# Nanobody substitutions at the surface of a HicA toxin

A histidine sits on a short loop between a helix and a strand, near the middle of the site studied here. It belongs to the target, the HicA toxin of a toxin-antitoxin system from Acidobacteriaceae, and the binder is a nanobody. All structures and binding effects below are computed, and none has been measured.

Target sequence: MKVPRSVNGIDFANHLIRRWHFVELRQTGSHIIVRTETPSRRTLSIPAHKPLRSGTFQDLLDDVAHHKGLSREDVLRDL

Starting nanobody: EVQLVESGGGLVQAGGSLRLSCAASGFTIYDVGMTWYRQAPGKEREWVAAIPPIGVTHYADSVKGRFTISRDNSKNTVYLQMNSLKPEDTAVYYCNVPLVLSDGRYGNYWGQGTQVTVSS

The predicted pose of the binder on its target:
């Protein structure tokens, strides 16, 4: 499984909003709260760390990939 | 100025087909996810079909297998092909795009909508 060397939390959140039909609900302290309606409603809390801790990034990526029916590679494309 | 203009709605009998268009201006659709929504009288607006810049399209369960979202980047336009229409598909249909603004915040843009009426 390929995992990018490092990804900032804000950059990951903006990537999801731009390409994968997420909207930002709010930023609460050190977290960015995003939600998607497609294919069903799901909310994520993304730490605004620079960079995200590897385990946290992998968990968020797996969550998005599973929810969207995509591979990790598809989710990360052009990140 | 960002604008989305929906067209192609009308009156059609159940079992019929319509193709909706969403012409975008003020941005290019190439690298952004776009969504069709609909709102029936007395109901909340609901998503119908979503198209990412690349990869898998998604559909609400109520329209899966009947509706197809597509894009034509050369015309800066997104389409919704609606087949096997049912009276419950009657609604105003809107397209929607989230964009990142110059200050780094996102904007959420909607068209004026196009009416689809399916008679039994």
């Amino acid at each position: 499984m390929k995992v990018p060397r490092s990804v900032n939390g804000i950059d990951f959140a903006n990537h999801l909003i731009r390409r994968w039909h997420f909207v930002e609900l709010r930023q609460t302290g050190s977290h960015i709260i995003v939600r998607t309606e497609t294919p069903s409603r799901r909310t994520l809390s993304i730490p605004a760390h620079k960079p995200l801790r590897s385990g946290t990034f992998q968990d968020l990526l797996d969550d998005v990939a599973h929810h969207k029916g995509l591979s990790r590679e598809d989710v990360l494309r052009d990140l | 100025e960002v604008q989305l203009v929906e067209s192609g709605g009308g009156l059609v009998q159940a079992g019929g087909s319509l193709r909706l268009s969403c012409a975008a201006s003020g941005f290019t659709i190439y690298d952004v996810g776009m969504t069709w929504y609909r709102q029936a009288p007395g109901k909340e607006r609901e998503w119908v079909a979503a198209i990412p810049p690349i990869g898998v399209t998604h559909y609400a369960d109520s329209v899966k297998g009947r509706f197809t979202i597509s894009r034509d980047n050369s015309k800066n336009t997104v389409y919704l092909q609606m087949n096997s229409l049912k009276p419950e598909d009657t609604a105003v249909y809107y397209c929607n795009v989230p964009l990142v603004l110059s200050d780094g915040r996102y904007g959420n843009y909607w068209g004026q909508g196009t009416q689809v009426t399916v008679s039994s």

Numbering is sequential along each chain rather than following an antibody scheme. Substitutions are always in the nanobody, and each mutant is made from and compared with the parent, the best design so far.

## CDR2 and the surface beneath it

Q: What does H58N do at the end of CDR2?

A: The mutant is predicted to bind worse. The parent's His58 rests against target loop residues Thr38 and Pro39, which a smaller asparagine may cover less well. No reliable pose emerges to confirm this, and histidine stays.

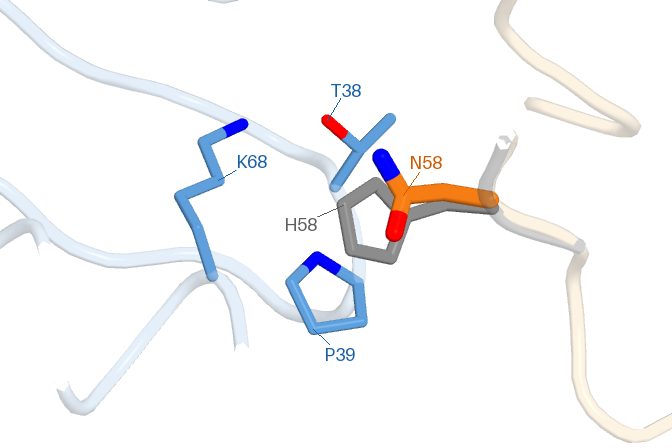
H58N laid onto the parent's pose near target Thr38, Pro39 and Lys68, with the old side chain gray, the new one orange and target residues blue. Dashes in these pictures mark polar contacts in a single prediction; the text goes by what most predictions agree on, which may be fewer bonds.

Q: How does P53W in CDR2 fare?

A: Predicted binding is about the same, so the parent stays. Proline touches only target Arg19, while tryptophan also reaches Trp20, Arg77 and Asp78. Contacts with target His21 rearrange: binder Thr35 gains a hydrogen bond as Met34 and Pro52 lose contact. These changes may offset the added surface.

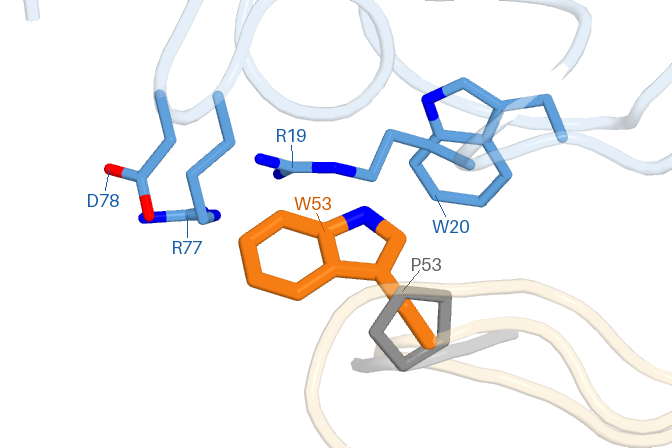
P53W with target Arg19, Trp20, Arg77 and Asp78.

Q: What follows from V56A, also in CDR2?

A: A weaker binder is expected, and valine is retained. Binder Val56 has no consistent target contact in the parent, and the mutant cannot be placed with confidence, so the contacts offer no explanation.

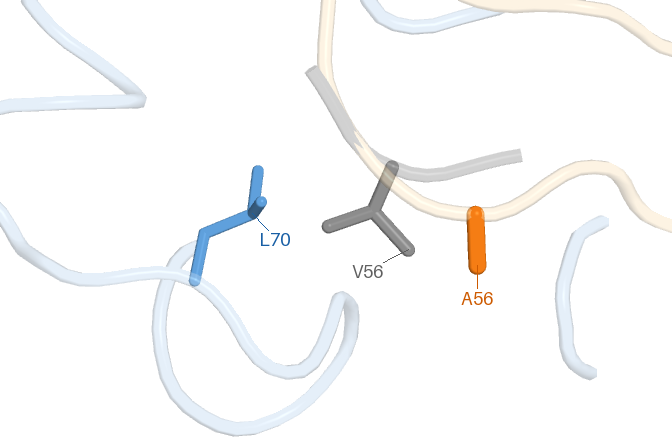
V56A with target Leu70.

Q: What is the effect of A50S at the base of CDR2?

A: It is predicted to bind worse and is dropped. The parent's Ala50 lies against target His21. A hydroxyl may be costly to bury there, though the mutant's pose is too uncertain to tell.

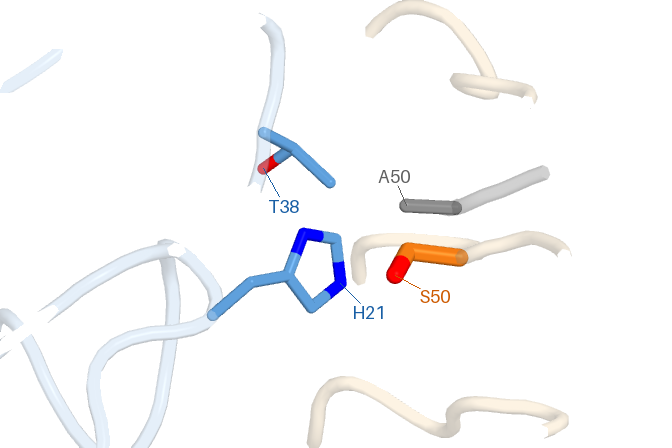
A50S with target His21 and Thr38.

Q: What happens with P53D?

A: This mutant is expected to be a weaker binder, so proline remains. Aspartate might seem a natural partner for target Arg19, which the proline touches, but no dependable pose results. The position may prefer a less polar surface, and target Asp78 could repel another acid.

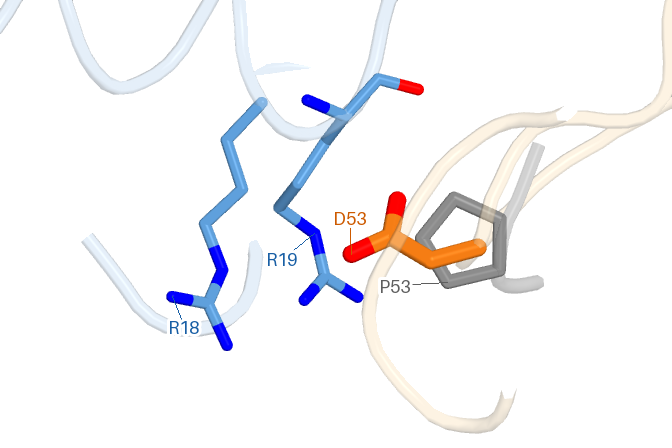
P53D laid onto the parent's pose near target Arg18 and Arg19.

## CDR3 and the patch around the target's histidine

Q: How does Y106Q in CDR3 compare?

A: Little change in binding is predicted, and the parent is kept. Tyrosine lies against Glu24 on the target's strand. Glutamine instead hydrogen-bonds to that residue's backbone and touches target Ile17, so an aromatic ring appears dispensable here.

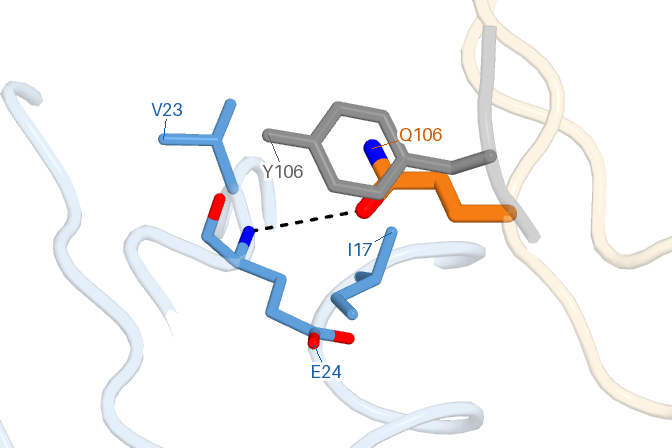
Y106Q with target Ile17, Val23 and Glu24.

Q: What comes of P52L and P53Y together in CDR2?

A: The double mutant is predicted to bind far better and becomes the parent. Leu52 keeps proline's contacts with target Trp20 and His21. Tyr53 extends from target Arg19 to Trp20, Arg77 and Asp78, hydrogen-bonding to Asp78 and, backbone to backbone, to Arg19. Binder Thr35 replaces Met34 and Ile51 in hydrogen-bonding to target His21.

Proline has no backbone NH and restricts a loop's shape, so replacing both may let CDR2 settle more closely. Neither substitution can take the credit alone.

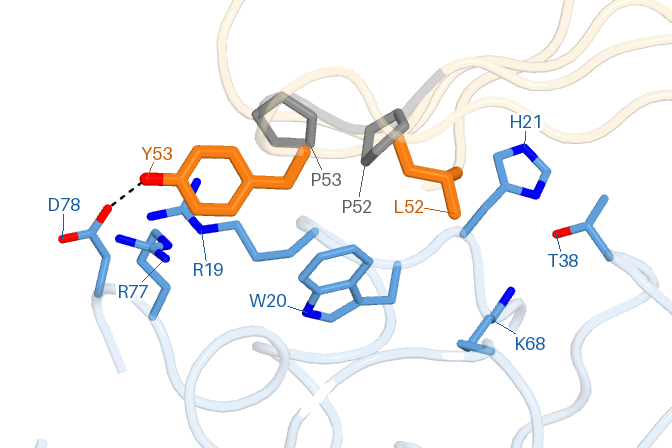
P52L and P53Y with target Arg19, Trp20, His21, Arg77 and Asp78.

Q: What does L52F do to this parent?

A: Predicted binding is far worse, so leucine stays. Phenylalanine still touches target Trp20 and His21 and adds Lys68. However, binder Thr35 loses target His21, and binder Tyr53 loses its backbone bond to target Arg19. The ring may disturb its neighbours while offering no polar group in return.

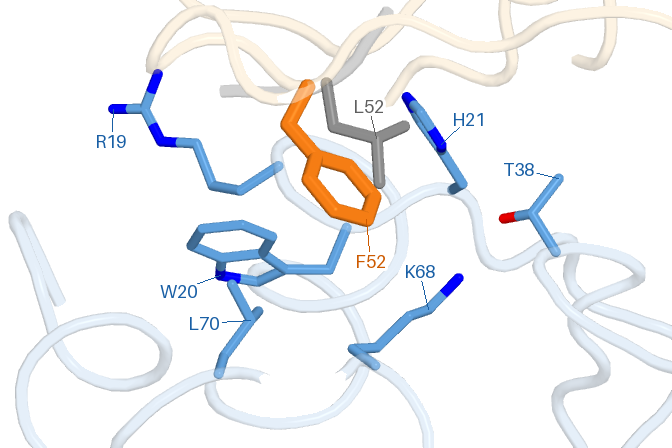
L52F with target Trp20, His21, Thr38 and Lys68.

Q: How do L52V in CDR2 and N96S in CDR3 fare together?

A: A much weaker binder is expected, and neither is kept. In the parent, Leu52 touches target Trp20 and His21, and Asn96 hydrogen-bonds to His21. Shorter side chains may fall short of these partners, but the pose is unreliable and the two effects cannot be separated.

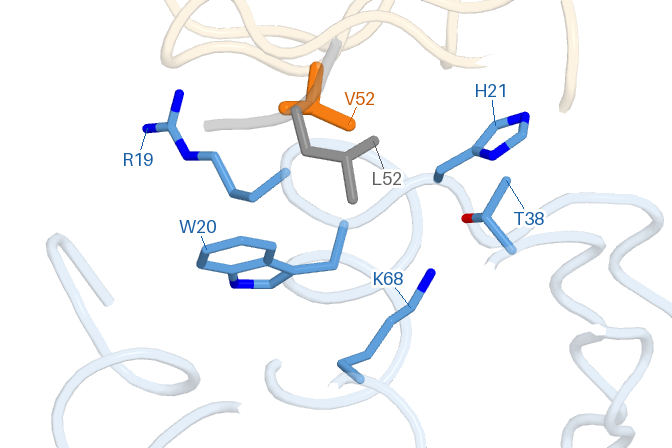
L52V, from the double mutant, with target Trp20 and His21.

Q: What is the result of Y106W?

A: The mutant is predicted to bind far worse and is set aside. In this parent, Tyr106 touches target Ile17, Val23 and Glu24 and hydrogen-bonds to the Glu24 backbone. Tryptophan reaches target Ile10, Ile32 and Asn14 but gives up Val23 and that bond. Since glutamine makes the bond and is tolerated, fit along the strand may matter more than bulk.

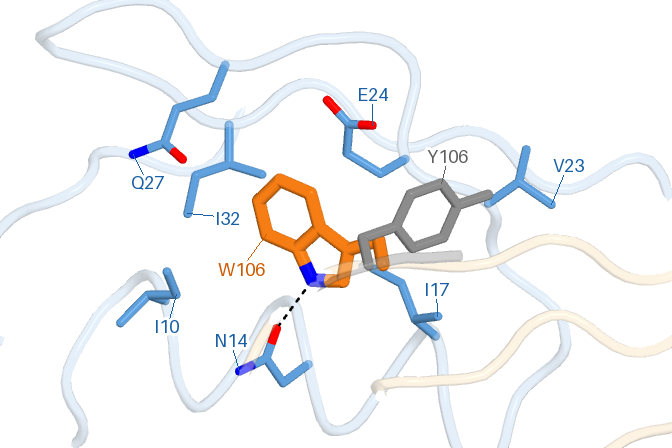
Y106W with target Ile10, Asn14, Ile17, Val23, Glu24 and Ile32.

## The target's helices and adjoining loops

Q: What does I54L change in CDR2?

A: It is predicted to bind better and is carried forward. Both side chains lie against target Trp20, Asp74 and Arg77, so the contacts do not explain the gain. Leucine branches farther from the backbone and may simply fit more comfortably.

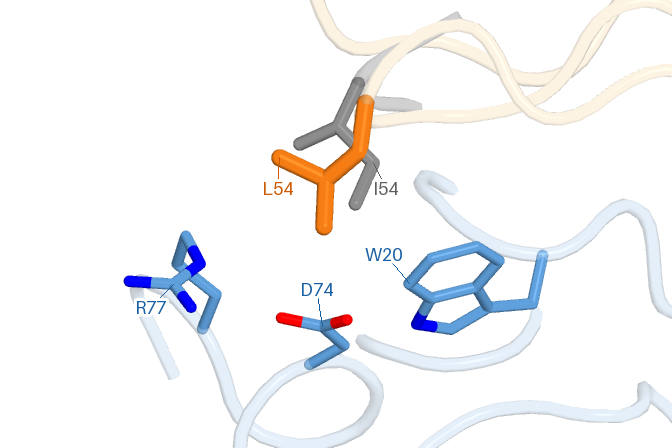
I54L with target Trp20, Asp74 and Arg77.

Q: How does D31R in CDR1 fare?

A: The mutant is expected to be a much weaker binder, so aspartate stays. Binder Asp31 forms salt bridges with Arg18 and Arg19 on the target's helix. Arginine loses these, instead pairing with target Asp78 and making a backbone hydrogen bond to Arg19. That probably cannot repay putting positive charge beside the target's arginines.

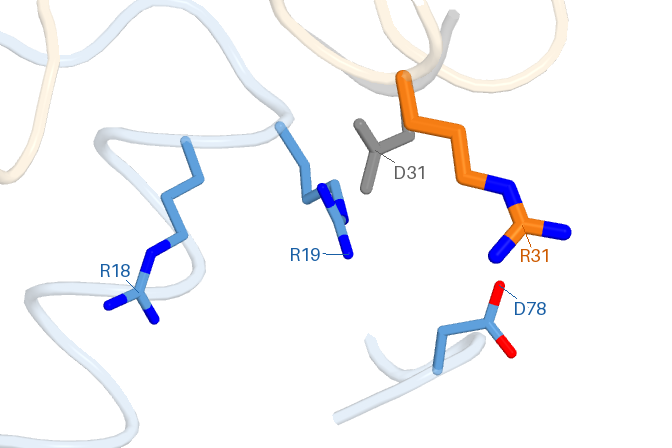
D31R with target Arg18, Arg19 and Asp78.

Q: What happens with L52Y?

A: A stronger binder is expected, and it becomes the parent. Tyrosine keeps leucine's contacts with target Trp20 and His21, lies against Lys68, and hydrogen-bonds to Thr38 and Lys68. Binder His58 leaves target Thr38 and gains a bond to the Lys68 backbone. Phenylalanine lacks only the hydroxyl and is predicted to bind far worse than leucine, so these polar links likely make the ring worthwhile.

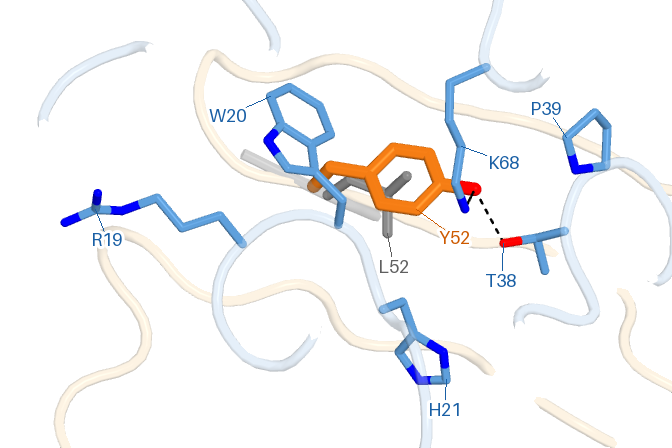
L52Y with target Trp20, His21, Thr38 and Lys68.

Q: What is the effect of P98G in CDR3?

A: It is predicted to bind far worse, and proline is retained. Binder Pro98 nestles among target Ile17, His21, Phe22 and Val23, whereas glycine only grazes Ile17. Binder Asn96 and Tyr106 also lose hydrogen bonds involving backbone atoms. Proline probably both fills this spot and holds CDR3 in shape.

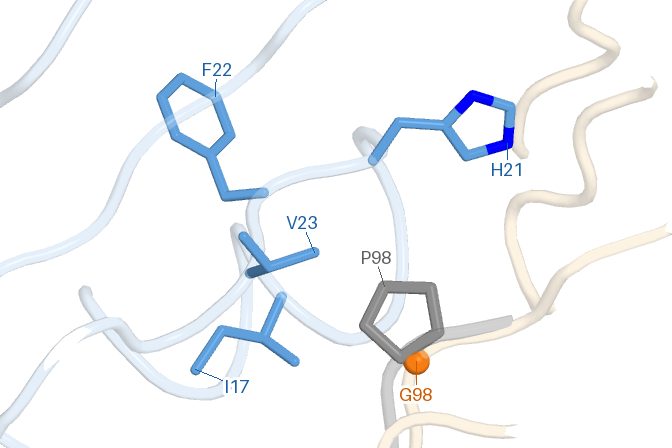
P98G with target Ile17, His21, Phe22 and Val23.

## The flanks of the interface

Q: What do Y53W and H58W do together?

A: The pair is expected to give a much weaker binder and is discarded. Trp53 covers the same target residues as tyrosine but lacks its hydrogen bonds to Arg19 and Asp78. Trp58 touches target Pro39 and Lys68 without histidine's bond to the Lys68 backbone. This mutant alone cannot show which substitution is responsible.

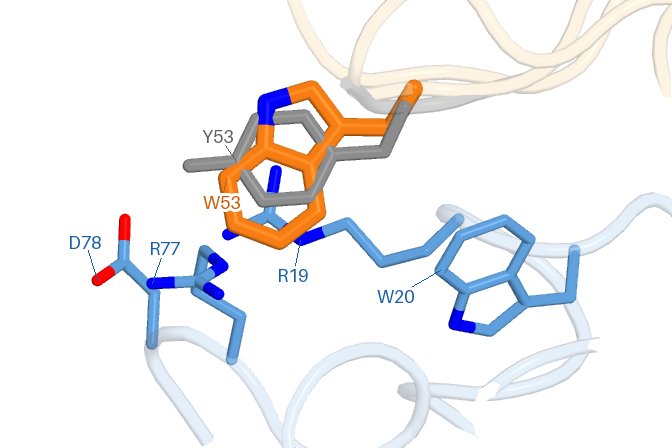
Y53W, from the double mutant, with target Arg19, Trp20, Arg77 and Asp78.

Q: What follows from D31Y?

A: Predicted binding is far worse, leaving the parent unchanged. Tyrosine loses the salt bridges to target Arg18 and Arg19 and makes only a backbone hydrogen bond to Arg19. Some CDR3 contacts disappear too. Neutral and positive replacements both fare poorly, which suggests the negative charge matters.

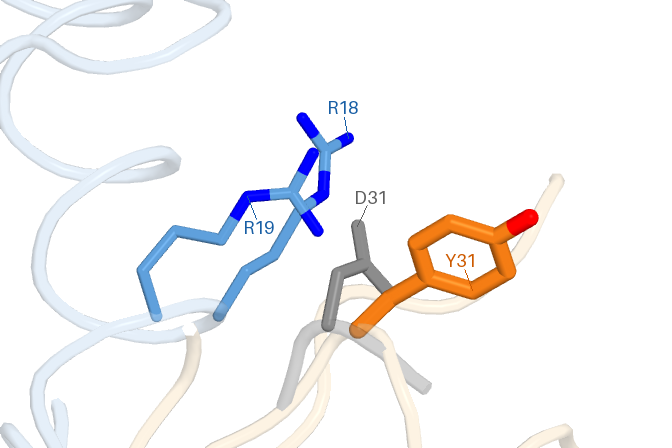
D31Y with target Arg18 and Arg19.

Q: How does Y53I compare?

A: It is predicted to bind about as well as the parent, which is kept. Isoleucine still touches target Arg19, Trp20 and Arg77, but loses Asp78 and tyrosine's hydrogen bonds. Those bonds therefore seem optional, and nonpolar contact appears to be enough in this parent.

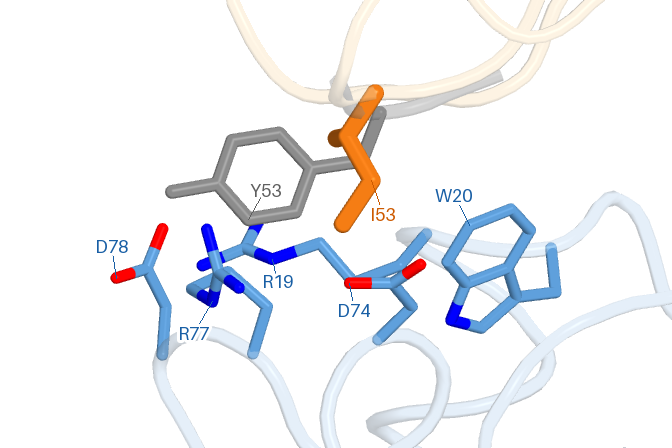
Y53I with target Arg19, Trp20, Arg77 and Asp78.

Q: What does H58W do by itself?

A: The mutant is predicted to bind far worse, so histidine stays. Tryptophan touches target Pro39 but loses Lys68, including the backbone hydrogen bond. This substitution could by itself account for the double mutant's decline. With asparagine also disfavored, the spot seems to suit histidine's compact, polar ring.

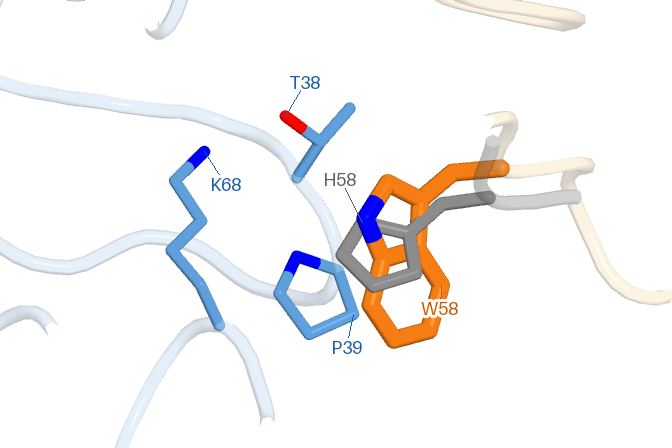
H58W with target Thr38, Pro39 and Lys68.

## The whole interface

The best design overall carries P52Y, P53Y and I54L, all in CDR2. It is predicted to bind far better than the starting nanobody, and its interface is modelled with confidence.

Final nanobody: EVQLVESGGGLVQAGGSLRLSCAASGFTIYDVGMTWYRQAPGKEREWVAAIYYLGVTHYADSVKGRFTISRDNSKNTVYLQMNSLKPEDTAVYYCNVPLVLSDGRYGNYWGQGTQVTVSS

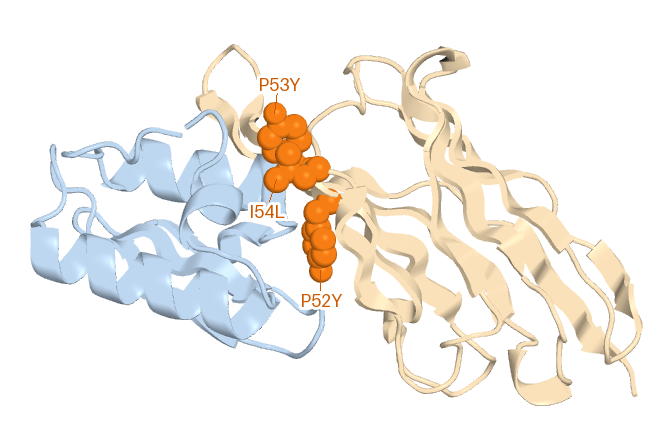
The final complex, with the target pale blue, the binder pale orange and the side chains that differ from the start as orange spheres.

## What this target wants

The predictions favor a binder that surrounds target Trp20 and His21. Tyrosine at binder position 52 covers both and hydrogen-bonds to target Thr38 and Lys68, while binder Thr35 and Asn96 give His21 polar partners. Beside it, they favor tyrosine or isoleucine at 53 and leucine at 54, with Ala50 and Val56 retained.

Around this centre, the predictions favor aspartate at binder position 31 facing target Arg18 and Arg19, histidine at 58 against target Pro39 and Lys68, and proline at 98 against target Ile17 and Val23. Position 106 accepts tyrosine or glutamine, both able to bond to the target's Glu24 backbone.

They argue against removing the acid at 31, adding one at 53, or using phenylalanine at 52, glycine at 98, asparagine at 58, or tryptophan at 58 or 106. Larger side chains are favored only where they fit the target's shape and polar groups.